Side-chain substitutions in a nanobody against a Roseateles DUF3060 protein

The target was a DUF3060 domain-containing protein from Roseateles, and the binder was a nanobody (VHH) of 119 residues. All structures and binding effects described here came from computation, not measurement.

Target sequence: MICTIAIAALPLSVHAQPKGVGAIEVNDKVISISGNGHQRTFPCNGRKLEVMGSDHVVTTTGECSHVDVSGANNTVNTAIQAKGVLEVAGANQKVNWKAAGEIRQEISGSDHRIVRVP

Starting design: QVKLQESGGGLVQPGESLTLSCAVSVRGYSIDSMGWYRQAPGKQREMVASITSEGITDYLDSVKGRFTVSRDNTKNTVKLQMNSLKPEDTAIYYCNADIRSEGTFIRYWGQGTQVTVSS

The two are predicted to dock like this:
């Protein structure tokens, strides 16, 4: 008579998304994500969004005044205030942005996909 | 895609000259304005010179009379002739190309080229 109970817990570990590593700073002026692999959603509330490092997936609700994406292979889905600013630098950044009015973009680096969405 | 490549930086002595050049690779877009910014250590990036597609120029006050911006609309190349260089001109120089597209203003930046004027 052998205990067969020890293995029943294995499936639960498969459902977790990998946790990102690196600092996340949120205060009344800025949402700042650094490091690697964060997958997060924030209410922007007119703040600056800074995404630095690599392999982040960041979505905002509400509007940001300024969005700055640097590093590599980040995906950002965001809304930007009229007269707001989008800065994209580094490599292979994917940014889906929307705005009710005109914005300014400042782009450097390579292989980005920056698309205005409805 | 829009790509910018600067060249012409280097180390010079005071009073000498350099020519910076920036080649812009773009397909299907007209470039509205081109120009040069610089950033010294610990300082904010500042406009040095700009030129519109019609040839209208603007300059930072401290470089007027010493620096000349020009562009070739056929080759999409912008140049900065820098004469009478001073140690205070030491900085990383970045070119920019400005395009209006899809209801947005887009400024594209180069990677920068170092200019060092020895003291």
């Amino acid at each position: 008579m052998i205990c067969t109970i020890a293995i029943a817990a294995l499936p639960l570990s498969v459902h977790a998304q990998p946790k990102g590593v690196g600092a996340i700073e949120v205060n009344d002026k800025v949402i700042s994500i650094s490091g690697n692999g964060h997958q997060r959603t924030f209410p922007c509330n007119g703040r600056k969004l800074e995404v630095m490092g690599s392999d982040h997936v960041v979505t905002t609700t509400g509007e940001c005044s300024h969005v700055d994406v640097s590093g590599a292979n980040n995906t950002v889905n965001t809304a930007i205030q009229a007269k707001g600013v989008l800065e994209v630098a580094g490599a292979n950044q994917k940014v889906n942005w929307k705005a009710a009015g005109e914005i300014r973009q400042e782009i450097s680096g390579s292989d980005h996909r920056i698309v205005r969405v409805p | 895609q829009v790509k910018l490549q600067e060249s012409g930086g280097g180390l010079v002595q005071p009073g000498e000259s350099l020519t910076l050049s920036c080649a812009v690779s773009v397909r299907g877009y007209s470039i509205d304005s081109m120009g040069w910014y610089r950033q010294a250590p610990g300082k904010q990036r500042e406009m040095v010179a700009s030129i519109t597609s019609e040839g209208i120029t603007d300059y930072l006050d401290s470089v007027k009379g010493r620096f000349t911006v020009s562009r070739d609309n056929t080759k999409n190349t912008v140049k900065l002739q820098m004469n009478s260089l001073k140690p205070e001109d030491t900085a990383i120089y970045y070119c920019n190309a400005d395009i209006r597209s899809e209801g947005t203003f887009i400024r594209y930046w180069g990677q920068g080229t170092q200019v060092t004027v020895s003291s």

Residues were numbered sequentially along each chain, not by an antibody scheme. In the starting design, the binder's CDR3 loop lay alongside a target strand, pairing with it as in a β-sheet. Binder Phe105, Arg107 and the framework residue Trp109 made backbone hydrogen bonds along target Ile103, Gln105 and Ile107. Between them, binder Thr104, Ile106 and Tyr108 met the same strand. Binder Trp109 also hydrogen-bonded to target Glu106, while binder Arg100 and Glu102 reached target Glu102 and Arg116, respectively.

Mutant 1. E102G removed the side chain of binder Glu102, a CDR3 residue whose backbone hydrogen-bonded to target Arg116. For this substitution, the model expected binding to fall sharply relative to the starting design. The binder could no longer be placed reliably. Since the original bond used the backbone, the likely cost was glycine's flexibility, which may have loosened the loop.

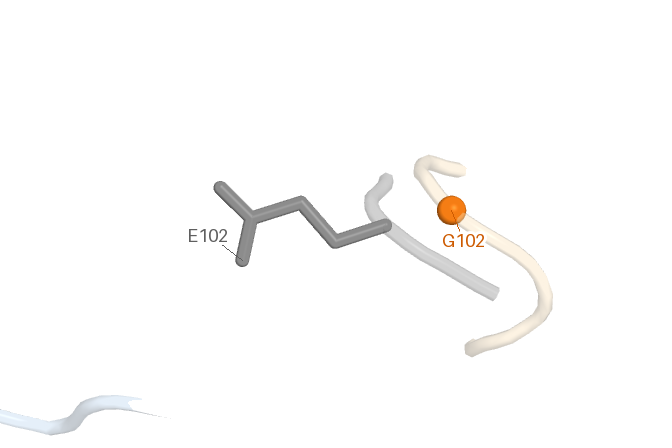
The E102G site, with no target residue near enough to draw; close-ups show old side chains in gray, new ones in orange and target residues in blue. Only one of the repeated predictions is pictured each time, with dashes for its possible hydrogen bonds; some don't hold up in repeat predictions, and the text doesn't count them.

Mutant 2. R107T replaced binder Arg107, which paired with the backbone of target Gln105 and Ile107 and rested against Glu106, close to the like charge of target Arg104. When it was introduced, the predicted complex was far weaker, with no dependable binding arrangement. Threonine generally suits strands, but it probably could not replace arginine's long, positive side chain beside the acidic Glu106.

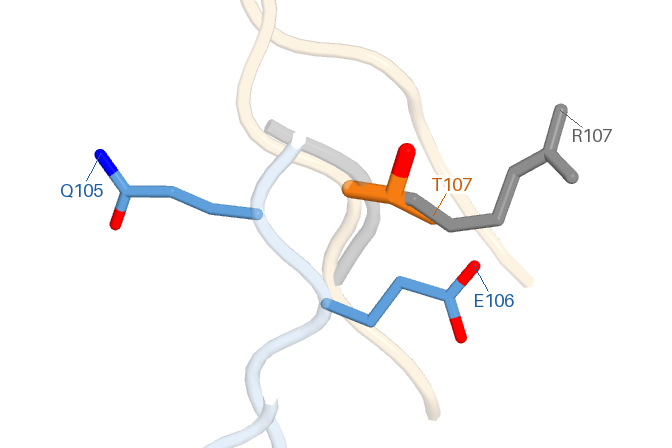
R107T laid onto the earlier design's pose, with target Gln105 and Glu106.

Mutant 3. R100L, G103R and Y108K changed CDR3 together. Binder Arg100 had formed a salt bridge with target Glu102, Gly103 had only grazed target Glu102, Ile103 and Arg116, and Tyr108 had leaned on target Ile107. Carrying all three, the binder was greatly impaired in predicted binding relative to the running best. Its position became uncertain, and the loss could not be assigned to any one substitution.

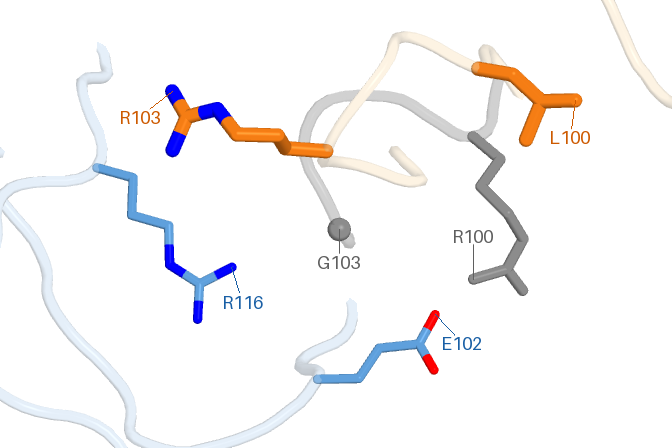
G103R and R100L laid onto the earlier design's pose, with target Glu102 and Arg116.

Mutant 4. Y29F and S30P in CDR1, with I56S in CDR2, changed binder residues that had no lasting contact with the target. For this set, the model expected binding to rise, and it became the running best. The new residues made no steady contact either, so the interface did not explain the gain. Proline might have stiffened CDR1, but the three were carried forward without being tested separately.

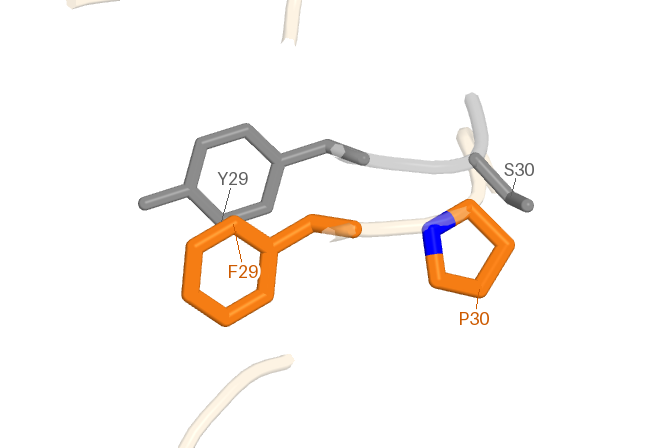
Y29F and S30P, with no target residue close enough to be drawn.

Mutant 5. F105L replaced binder Phe105, which paired with the backbone of target Ile103 and Gln105 and lay against target Arg104. With leucine introduced, the modelled complex was much weaker and had no well-defined geometry. A flat aromatic ring can stack against arginine and favors strand conformations, so hydrophobicity alone was probably insufficient here.

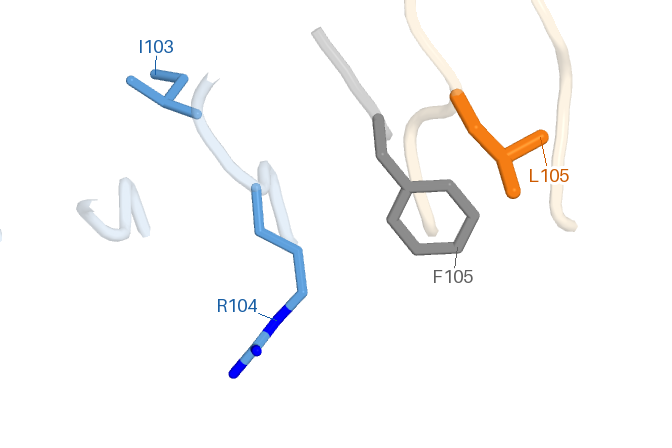
F105L beside target Ile103 and Arg104.

Mutant 6. R107K kept the positive charge of binder Arg107, which lay against target Glu106 and bonded to the backbone on either side of it. Carrying lysine, the binder was severely impaired in predicted binding relative to the running best. No trustworthy contacts emerged. Charge alone apparently did not suffice, suggesting a role for arginine's broad, flat guanidinium group.

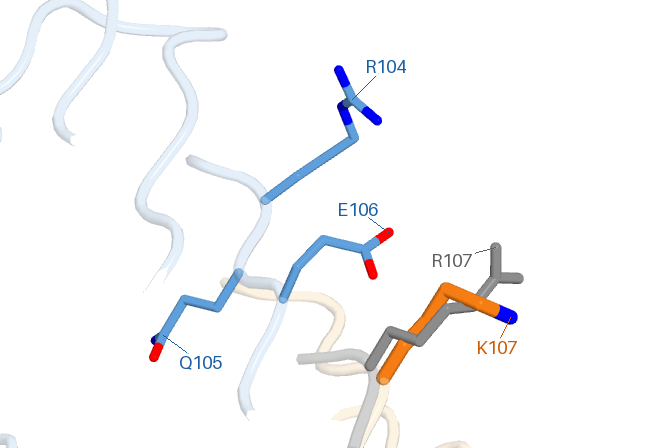
R107K with target Arg104, Gln105 and Glu106.

Mutant 7. I106L exchanged binder Ile106, which nestled against target Gln105 and Ile107, for its isomer. The model expected binding to fall steeply, and it found no convincing placement for the mutant. Isoleucine branches at the β-carbon, which favors an extended backbone, so moving the branch outward may have disturbed both the strand and its fit.

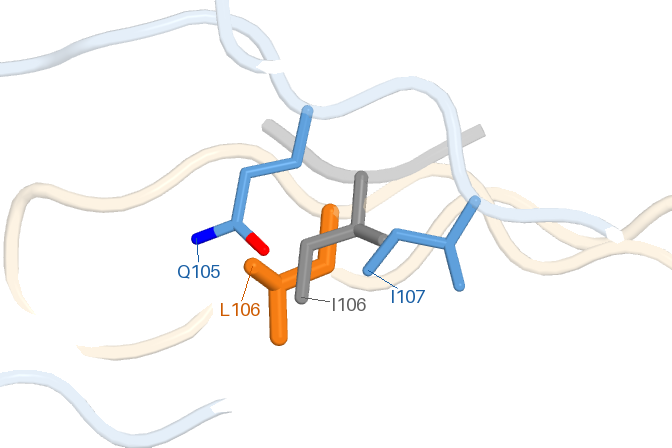
I106L with target Gln105 and Ile107.

Mutant 8. M34P in CDR1 and S56A in CDR2 changed binder residues without steady target contacts, while I106G removed the side chain touching target Gln105 and Ile107. When these were introduced, the predicted complex was far weaker and its arrangement unresolved. Lost packing was a plausible cause, but proline at position 34 could also have strained the nanobody's fold.

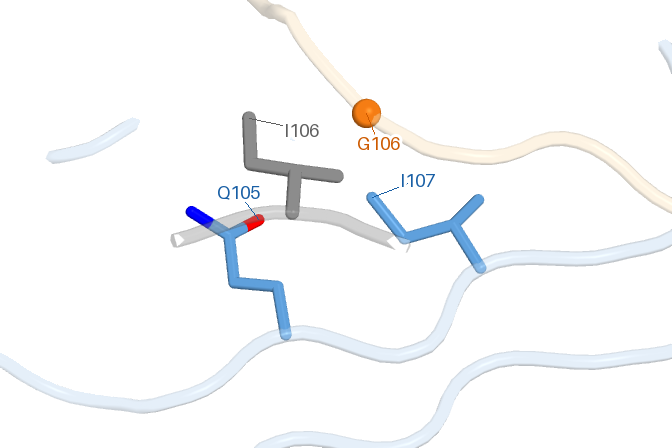
I106G with target Gln105 and Ile107.

Mutant 9. T104A shortened binder Thr104, which in the running best touched target Trp97 and hydrogen-bonded to target Gln105 and the backbone of Ile103. Carrying alanine, the binder was improved in predicted binding and became the running best. Ala104 gave up those hydrogen bonds and sat against target Trp97, Ile103 and Gln105. A methyl group probably fitted this partly nonpolar spot better than a side chain whose hydroxyl had to shed water to bind.

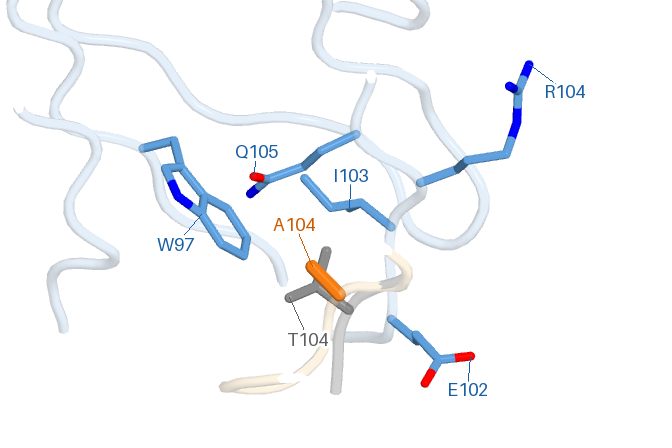
T104A among target residues including Trp97, Ile103 and Gln105.

Mutant 10. F105I, R107S and Y108F altered binder residues that rested on target Arg104, Glu106 and Ile107, respectively; the first two also supplied backbone pairing. For this combination, the model expected a large fall in binding and could not settle on a placement. The earlier single substitutions at 105 and 107 made those positions likely contributors, while the effect of Y108F remained unknown.

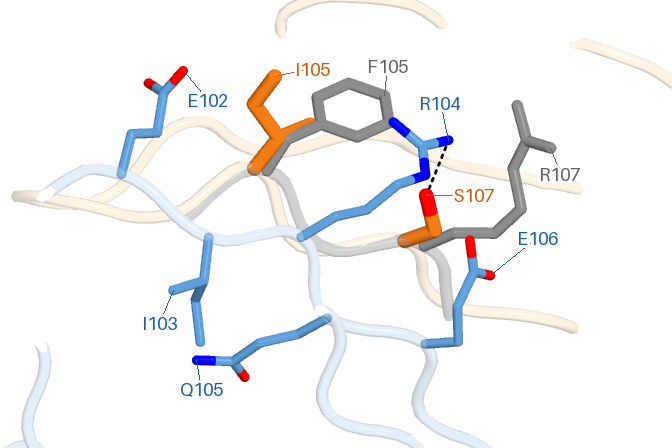
R107S and F105I along target Glu102 through Glu106.

Mutant 11. R100G removed the binder side chain that formed a salt bridge with Glu102, in a target loop just before the paired strand. With glycine introduced, the computed complex was much weaker, and its contacts could not be read reliably. Losing the charge pair probably removed an anchor, although added flexibility may have contributed.

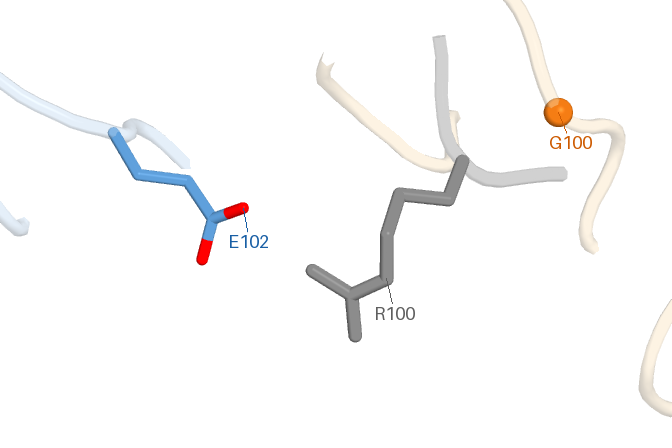
R100G laid onto the earlier design's pose, with target Glu102.

Mutant 12. Y108Q replaced the ring of binder Tyr108, which lay against target Ile107, with a polar amide side chain. Carrying it, the binder was greatly impaired in predicted binding relative to the running best. Gln108 still touched target Ile107 and even gained a hydrogen bond to its backbone. That bond apparently could not make up for the loss of a broad ring covering a hydrophobic side chain.

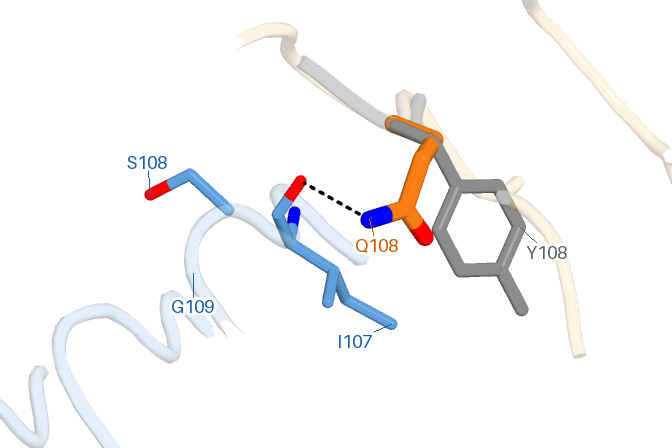
Y108Q with target Ile107, Ser108 and Gly109.

Mutant 13. G103Y added an aromatic side chain at binder Gly103, which by then shared a backbone hydrogen bond with target Ile103. When it was introduced, the predicted complex was tighter, and this mutant became the running best. Tyr103 kept the backbone bond and lay against target Arg116. Meanwhile, binder Glu102 lost its bond to that arginine, and binder Ala104 lost contact with target Trp97. The pairing of ring and arginine probably outweighed both losses.

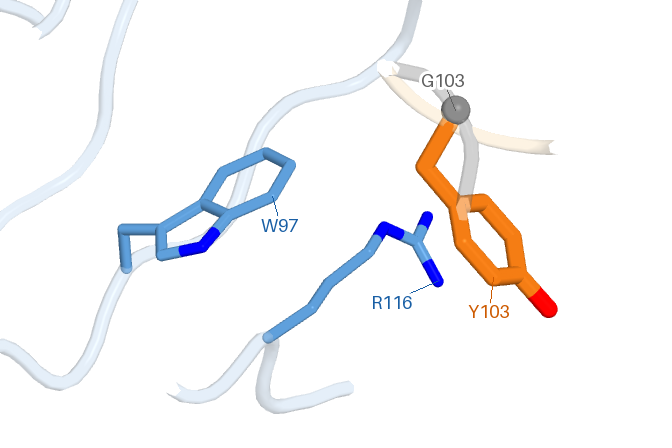
G103Y with target Trp97 and Arg116.

Mutant 14. F105Y added a hydroxyl to binder Phe105, the strand-pairing residue resting on target Arg104. For this substitution, the model expected binding roughly to hold, and the running best kept phenylalanine. Tyr105 retained the backbone bonds to target Ile103 and Gln105 but no longer lay against Arg104. An aromatic residue may therefore have mattered more for supporting the paired strand than for that particular contact.

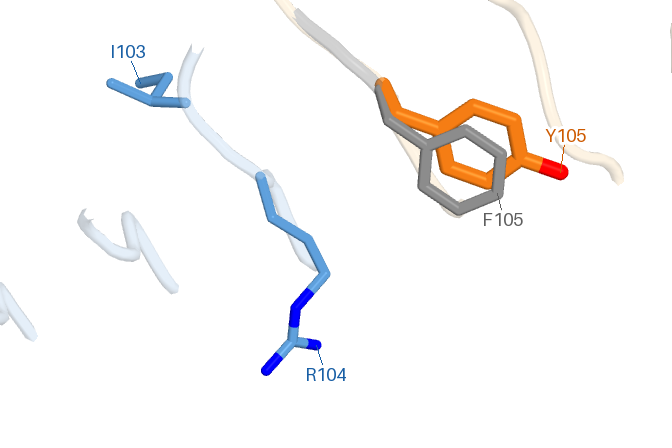
F105Y beside target Ile103 and Arg104.

Mutant 15. E102Q neutralized binder Glu102, which no longer had a steady partner on the target. With glutamine introduced, the predicted complex was essentially no different, and the substitution was not kept. Gln102 likewise made no lasting contact. The negative charge seemed dispensable in this background, consistent with the earlier glycine having acted through flexibility.

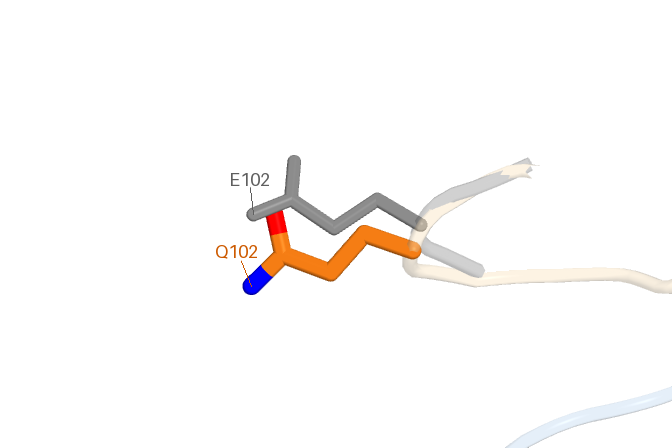
E102Q, with no target residue close enough to be drawn.

Mutant 16. I106G, now on its own, removed the binder side chain lying against target Gln105 and Ile107. Carrying it, the binder was severely impaired in predicted binding relative to the running best and had no reliable docking position. Together with the leucine result, this suggested that the site depended on both the bulk and the shape of isoleucine.

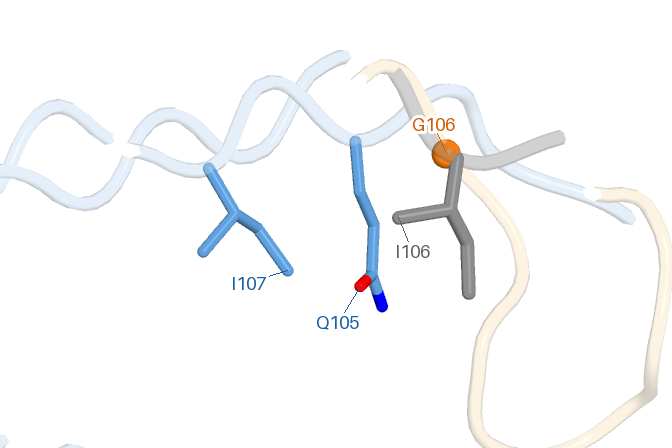
I106G laid onto the earlier design's pose, with target Gln105 and Ile107.

Mutant 17. R100L, also on its own, put a hydrophobic residue in place of the binder arginine that paired with target Glu102. The model expected binding to fall sharply and offered no credible bound arrangement. Since neither leucine nor glycine could stand in for arginine, loss of the salt bridge was the simplest shared explanation.

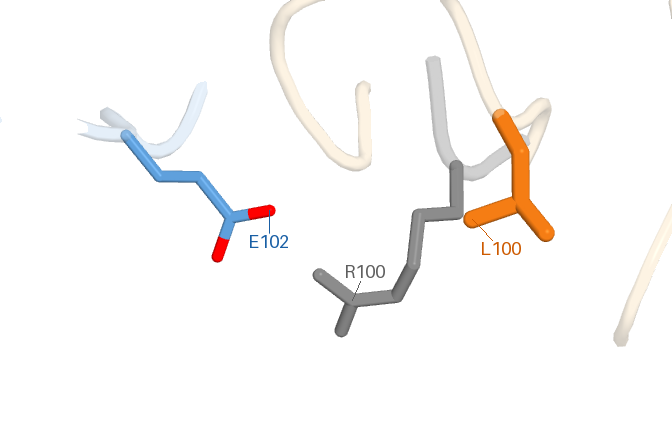
R100L laid onto the earlier design's pose, with target Glu102.

The overall best was mutant 13, which carried Y29F, S30P, I56S, G103Y and T104A. Its predicted binding was far better than the starting design's, and its interface was modelled with confidence.

Final design: QVKLQESGGGLVQPGESLTLSCAVSVRGFPIDSMGWYRQAPGKQREMVASITSEGSTDYLDSVKGRFTVSRDNTKNTVKLQMNSLKPEDTAIYYCNADIRSEYAFIRYWGQGTQVTVSS

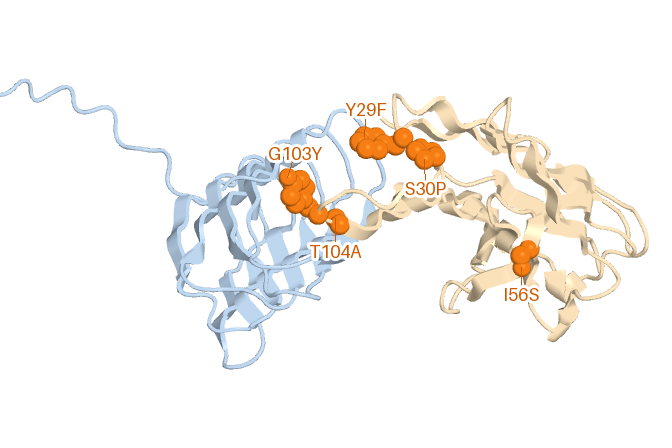
The whole final complex, with the target in pale blue, the binder in pale orange and side chains that differ from the start as orange spheres.

The predictions favored a binder whose CDR3 paired with the target strand from Ile103 to Ile107, through the backbone of binder positions 103, 105 and 107 and the adjoining Trp109. On the binder, they favored Arg100 opposite target Glu102, Tyr103 against target Arg116, and a small alanine at 104 against target Ile103 and Gln105. Further along, they preferred phenylalanine or tyrosine at 105, isoleucine at 106 against target Gln105 and Ile107, arginine at 107 over target Glu106, and tyrosine at 108 over target Ile107. The retained CDR1 and CDR2 substitutions helped as a group, for reasons the contacts did not reveal.

The predictions argued against glycine at binder positions 100, 102 or 106, and against giving up the salt bridge. They also disfavored seemingly conservative exchanges within the paired strand, namely leucine at 105 or 106 and lysine at 107. Side-chain hydrogen bonds were a poor guide by themselves: predicted binding improved when they were lost at 104 and fell when one was gained at 108, so shape and packing appeared to matter more at those sites.